# Substitutions in a minibinder against oxidized purine nucleoside triphosphate hydrolase

The target was oxidized purine nucleoside triphosphate hydrolase from Halobacteria, possibly a single domain of it.

Target sequence: MEEATLCHPVVDGELLLIRKQRGVGEGKLVGPGGKVEPGETPAEAARREVREELRVDPTGVEKRGEFGFHFRDGDPDDDSMRVHAFAADGVDGEPVATEEAVPEWHPADDPPYGEMWVDDRIWFPHLLAGETFVGEFVLSDDGESLLRYEVDLGVEF

Starting binder sequence: NEEIKKLVKEIKKFVKKNARTMKQAKKMFDDFREEGKKEIGDKKDFKEFVKELKKAQRRLAMAVKYGMLGEDN

Computed backbone of the complex, before any changes:
Amino acid sequence: MEEATLCHPVVDGELLLIRKQRGVGEGKLVGPGGKVEPGETPAEAARREVREELRVDPTGVEKRGEFGFHFRDGDPDDDSMRVHAFAADGVDGEPVATEEAVPEWHPADDPPYGEMWVDDRIWFPHLLAGETFVGEFVLSDDGESLLRYEVDLGVEF
Amino acid sequence: NEEIKKLVKEIKKFVKKNARTMKQAKKMFDDFREEGKKEIGDKKDFKEFVKELKKAQRRLAMAVKYGMLGEDN
């Protein structure tokens, strides 16, 4: 099972998100993130991905959650992802747009869920509230429908 | 079946290149499935085609979700 990170900066009541610019995911809003590389901890990967994708240093990085993504008909070894979710309370520097991704600030009290992945509506409120959680999410094969999920709060990491 | 795997690999490449949204990608995979239903006479081969096509669809969705586009497979 592959491991990935997401790190969401929330600064003065605003979310820093990335609007994807090219390819199949064009127009989606996501948090900075990517695969955990060999030899990295998830926290190291989260900080690295923020630096690479937004050209800023995240501050106050804290783990909020850990969840699995699966597909109903998928192979659990090949078609699943374990995700480590972090929040940051600030960034040092100004986010930088690239050809592939444009930074956008959005109100944290009204996240743009319609432009985000379908699971975000379920776990993101807990991250924003400073809660800790674990979850399991099952998606349709096309990734566009959330078929079932479980979330447990109050988890120690 | 090597011919089925090669066909699906080309379909995946086509969808990655031409779809601009996940909904469009889904429609393209659905269209290829329907075309395969007409073109692939052997029932075992068609079952394998559908299985491989679904796998390609899931791998594309995962790649898009976690920013792994541009990586082979």
């Amino acid at each position: 099972m592959e491991e990935a990170t997401l790190c969401h900066p929330v600064v003065d009541g605003e979310l820093l998100l990335i609007r994807k610019q090219r390819g199949v995911g064009e127009g989606k809003l996501v948090g900075p993130g990517g695969k955990v590389e060999p030899g990295e901890t998830p926290a190291e990967a989260a900080r690295r991905e923020v630096r690479e994708e937004l050209r800023v240093d995240p501050t106050g990085v804290e783990k909020r959650g850990e969840f699995g993504f699966h597909f109903r008909d998928g192979d659990p070894d090949d078609d699943s992802m374990r995700v480590h979710a972090f929040a940051a309370d600030g960034v040092d520097g100004e986010p930088v747009a690239t050809e592939e991704a444009v930074p956008e600030w959005h109100p944290a009290d009204d996240p743009p869920y319609g432009e985000m992945w379908v699971d975000d509506r379920i776990w993101f409120p807990h991250l924003l509230a400073g809660e800790t959680f674990v979850g399991e999410f099952v998606l349709s094969d096309d990734g566009e429908s959330l078929l079932r999920y479980e979330v447990d709060l109050g988890v120690e990491f | 079946n090597e011919e089925i795997k090669k066909l699906v690999k080309e379909i995946k490449k086509f969808v990655k290149k031409n779809a601009r949204t996940m909904k469009q990608a889904k429609k393209m995979f659905d269209d290829f499935r329907e075309e395969g239903k007409k073109e692939i006479g052997d029932k075992k081969d068609f079952k394998e085609f559908v299985k491989e096509l679904k796998k390609a669809q899931r791998r594309l969705a995962m790649a898009v979700k976690y920013g792994m586009l541009g990586e082979d497979n």

All structures and changes in binding described here were computed, not measured.

(1) The binder substitutions T21L and A61G were predicted to be strongly deleterious. Loop residue Thr21 had grazed target Val24, and Ala61 in helix 3 had rested against target Phe71. The mutant could not be placed reliably on the target. Glycine removes a methyl group and tends to destabilize helices, but Leu21 may also have been responsible.

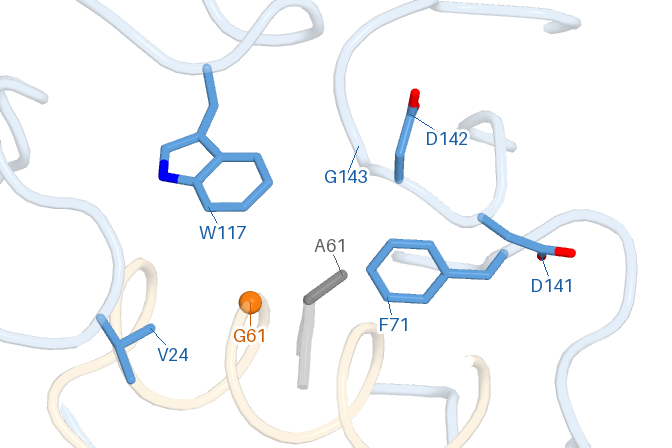
A61G near target Phe71, Asp142 and Gly143, with the old side chain gray, the new one orange and target residues blue. Throughout, dashed lines are the polar contacts of just the one model drawn; a bond that most other predictions lack is treated as absent in the text.

(2) A19S with K65R was neutral in silico, and the starting design remained the baseline. Loop position 19 only brushed target Gly23 and Val24 as either residue. In helix 3, Arg65 kept the lysine's packing against target Phe69 and Trp117 and its salt bridge to Asp119. An added bridge to target Asp120 brought no evident gain.

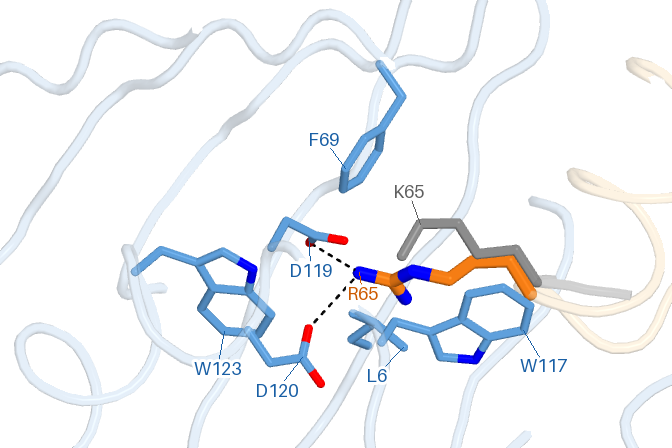
K65R with target Phe69, Trp117, Asp119 and Asp120.

(3) A61V with K65R outperformed the baseline in silico, and both substitutions were carried forward. Val61 retained target Phe71 and also reached the loop residues Asp142 and Gly143, while Arg65 reproduced the lysine's contacts. Better filling by the larger valine was a plausible explanation, although it was not tested alone.

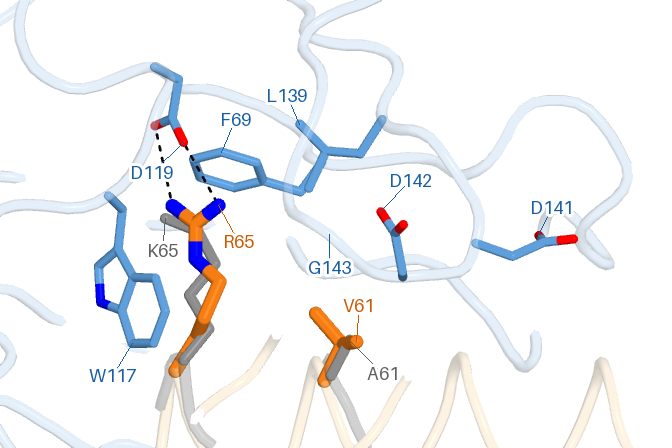
K65R and A61V with target Phe69, Trp117, Asp119, Asp142 and Gly143.

(4) R65N was predicted to be deleterious. Asn65 still touched target Trp117 but lost Phe69 and the salt bridge to Asp119, and minor contacts shifted elsewhere. The short, neutral amide apparently could not replace a side chain that both lay along aromatic rings and delivered a positive charge.

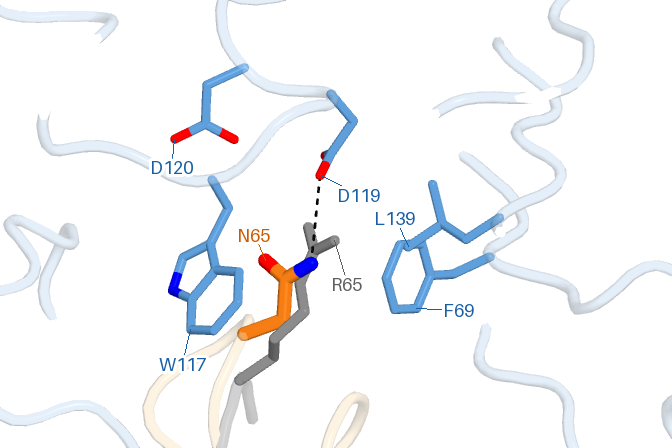
R65N with target Phe69, Trp117 and Asp119.

(5) Combining A19L and V61A gave a mutant that underperformed severely in silico. No dependable binding arrangement emerged. Ala19 had been marginal to target Gly23 and Val24, whereas Val61 had contacted Phe71, Asp142 and Gly143. Because the starting design tolerated Ala61, the bulkier loop residue Leu19 may have contributed.

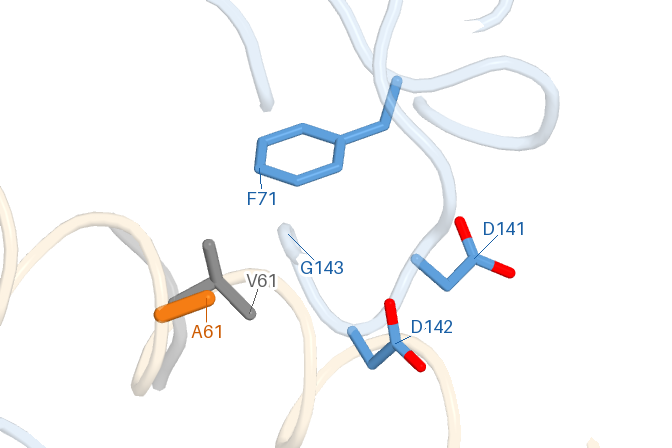
V61A with target Phe71, Asp142 and Gly143.

(6) For Q57K with Y66H, both in helix 3, the prediction was deleterious. Lys57 lay against target Asp141 and Asp142, as glutamine had, without forming a salt bridge. His66 kept target Phe69, Met81 and Val83 but exchanged Ala4 for Leu6. Its smaller, more polar ring may have suited this hydrophobic strand surface less well than tyrosine.

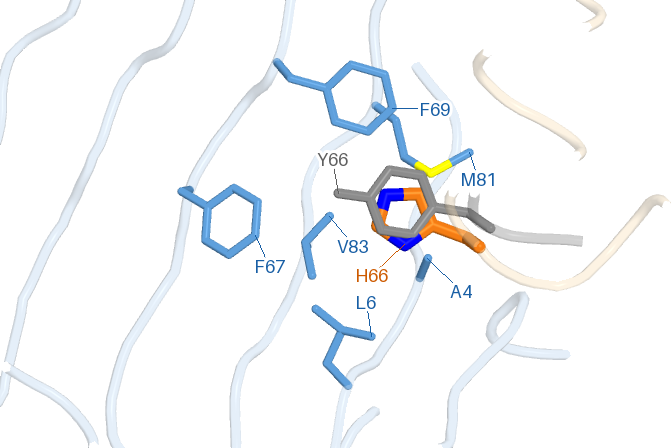
Y66H with target Ala4, Leu6, Phe69, Met81 and Val83.

(7) M62I, in helix 3, was predicted to be beneficial and entered the baseline. Ile62 preserved contacts with target Phe71, Asp79 and Met81 and traded Ser80 for Phe69, while binder Val61 gained target Trp117. The branched, less flexible side chain probably fitted the target's aromatic residues more closely than methionine.

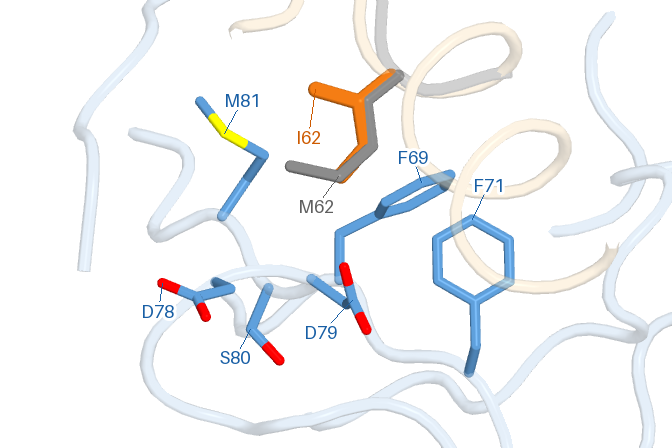
M62I with target Phe69, Phe71, Asp79, Ser80 and Met81.

(8) T21N with R65E fell far below the baseline in silico. Asn21 remained peripheral to target Gly23 and Val24. Glu65 still lay against target Phe69 and Trp117, but put a negative charge beside Asp119 and Asp120, both of which the baseline arginine now bridged. Repulsion was the likely cause, and binder Ile62 also lost target Met81.

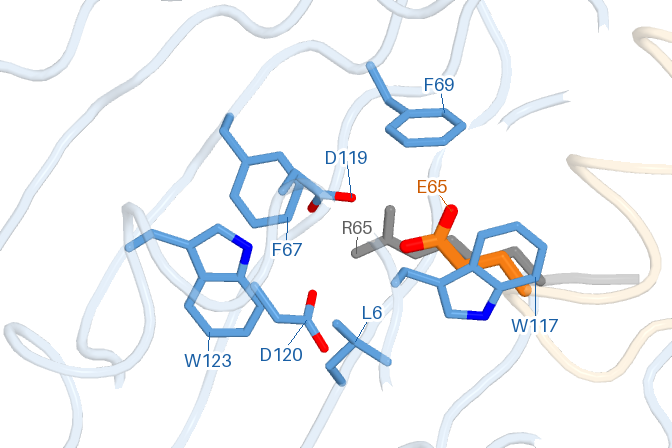
R65E with target Phe69, Trp117, Asp119 and Asp120.

(9) A25I and K55A together were predicted to be neutral and were not retained. Ile25 in helix 2 met target Val24 more fully than alanine had, while Ala55 in helix 3 gave up a salt bridge to target Asp78. Binder Arg20 gained backbone hydrogen bonds with target Gly25 and Glu26, but binder Met22 and Leu60 lost Val24. Gains and losses may have cancelled.

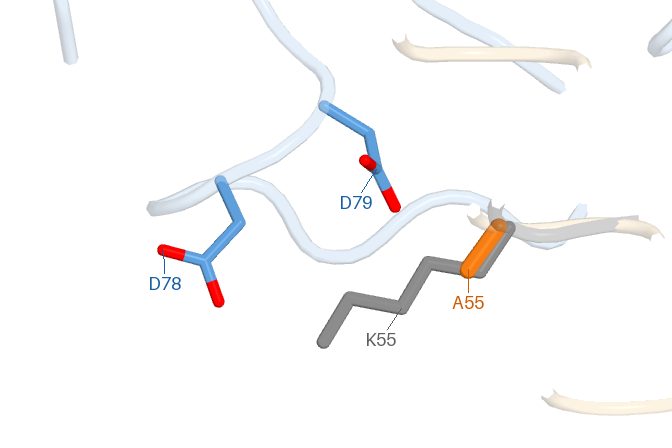
K55A with target Asp78 and Asp79.

(10) The M22Y and R65N mutant underperformed by a wide margin in silico. In helix 2, Tyr22 kept methionine's backbone hydrogen bond with target Val24 and its contact with Trp117. It stopped packing against Val24 and hydrogen-bonded to the Asp142 backbone. Asn65 lost target Phe69 and both salt bridges, and its earlier deleterious prediction suggested that it explained part of the decline.

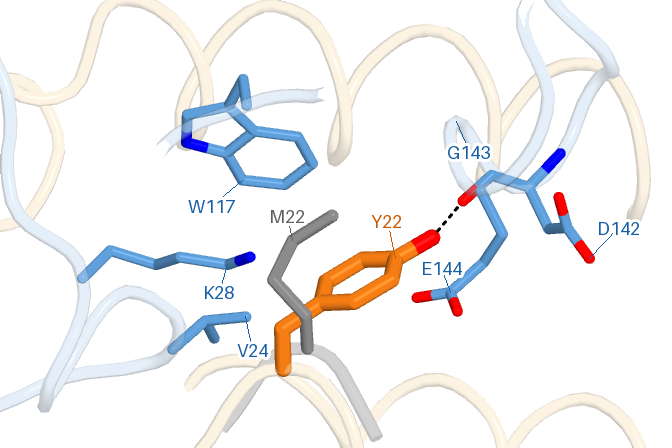
M22Y with target Val24, Trp117 and Asp142.

(11) R65A alone was predicted to be strongly deleterious. Ala65 retained only target Trp117, losing Phe69 and the salt bridges to Asp119 and Asp120. A new contact between binder Ile62 and target Ser80 did not compensate. This single substitution identified the Arg65 side chain as a major contributor to predicted binding.

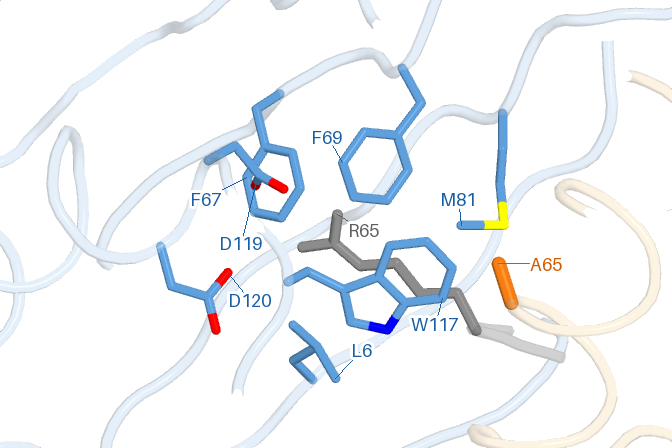
R65A with target Phe69, Trp117, Asp119 and Asp120.

(12) R59E with V64M, both in helix 3, also underperformed greatly in silico. Arg59 had hydrogen-bonded to the backbone of target Asp78, whereas Glu59 sat near the like-charged Asp79. Met64 kept target Val24 and Trp117 and added Gly25, but binder Met22 no longer packed against Val24. Repulsion at the acidic loop, crowding around Val24, or both could have accounted for the result.

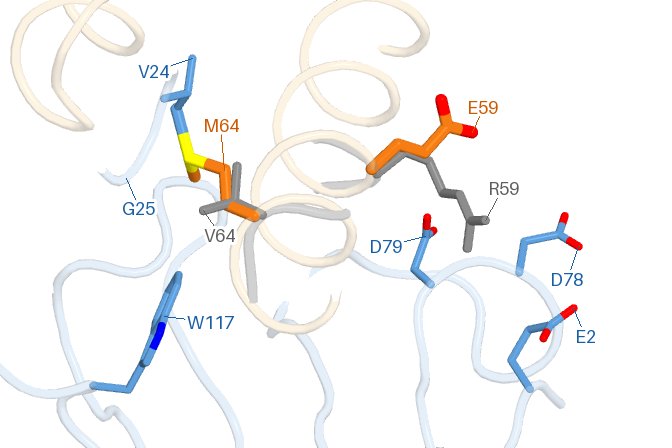
V64M and R59E with target Val24, Gly25, Asp78, Asp79 and Trp117.

(13) A deleterious effect was predicted for R59Q with L60R. Gln59 lost the hydrogen bond to target Asp78 and only skimmed Asp79. Its helix neighbor Arg60 made no consistent contact where leucine had covered target Val24, and binder Met22 lost both its packing and its backbone hydrogen bond there. Val24 appeared to favor a nonpolar partner, although the substitutions were not separated.

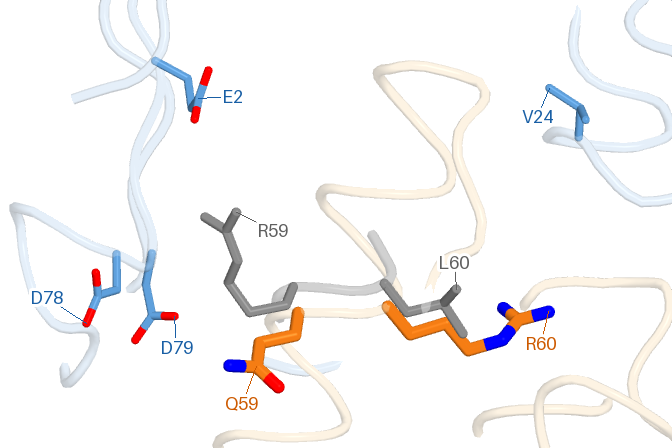
R59Q and L60R with target Val24, Asp78 and Asp79.

(14) R58I with R65Q was strongly deleterious in silico. In helix 3, Ile58 still touched target Phe71, Asp79 and Asp141, but lost Gly74 and the salt bridges to both aspartates. Gln65 likewise kept target Phe69 and Trp117 without bridging Asp119 or Asp120. Despite a new bridge from binder Lys54 to target Asp73, packing without charge seemed insufficient at one or both positions.

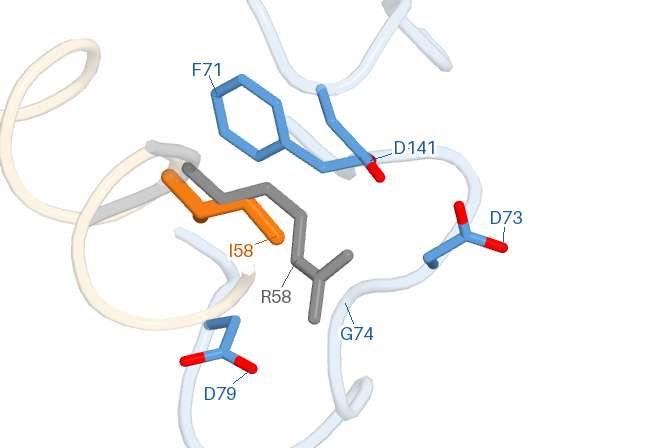
R58I with target Phe71, Gly74, Asp79 and Asp141.

(15) Y66F with G70D was predicted to be beneficial, and the pair joined the baseline. Phe66 contacted the same target residues as tyrosine: Ala4, Leu6, Phe69, Met81 and Val83. Loop position 70 had no lasting target contact before or after. The contacts thus did not explain the gain, though removing a hydroxyl from a hydrophobic surface may have helped.

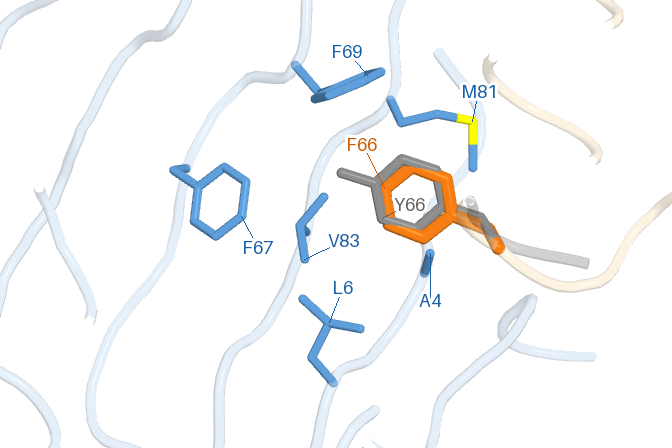
Y66F with target Ala4, Leu6, Phe69, Met81 and Val83.

(16) R58D with M68R underperformed in silico. Asp58 replaced the salt bridges to target Asp79 and Asp141 with like-charge proximity, and binder Gln57 lost target Asp141 and Asp142. In the loop after helix 3, Arg68 left methionine's partner, target Lys35, and bridged Glu52 while approaching the positively charged Arg48. Either charge mismatch could have contributed.

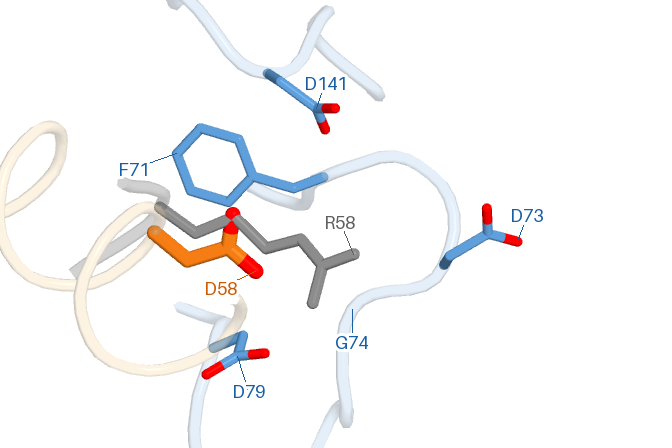
R58D with target Phe71, Asp79 and Asp141.

The best design was mutant 15, carrying A61V, M62I, K65R, Y66F and G70D. It far outperformed the starting design in silico, and its interface was modelled with confidence.

Final binder sequence: NEEIKKLVKEIKKFVKKNARTMKQAKKMFDDFREEGKKEIGDKKDFKEFVKELKKAQRRLVIAVRFGMLDEDN

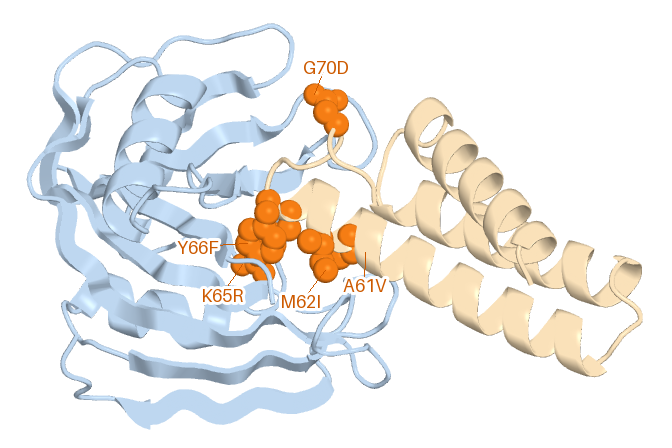
The final complex, with the target pale blue, the binder pale orange and side chains that differ from the start as orange spheres.

Overall, the predictions favored a binder whose helix 3 laid nonpolar side chains on the target's hydrophobic surface and basic ones beside its aspartates. The preferred core had valine at binder position 61 against target Phe71 and Trp117, isoleucine at 62 against Phe69, Phe71 and Met81, and phenylalanine at 66 over the strand surface from Ala4 and Leu6 to Val83. Binder Met22, Leu60 and Val64 provided nonpolar cover for target Val24.

The clearest preference was for a long, positive side chain at binder position 65, spanning target Phe69 and Trp117 to reach Asp119 and Asp120. Arginine and lysine performed similarly there. Binder Arg58, paired with target Asp79 and Asp141, and Arg59, beside Asp78, also appeared worth keeping, though that evidence came from double mutants. The predictions argued against short or neutral residues at 65 and, less directly, against acidic residues at 58, 59 or 65, arginine at 60, glycine at 61, histidine at 66 and leucine at loop positions 19 or 21.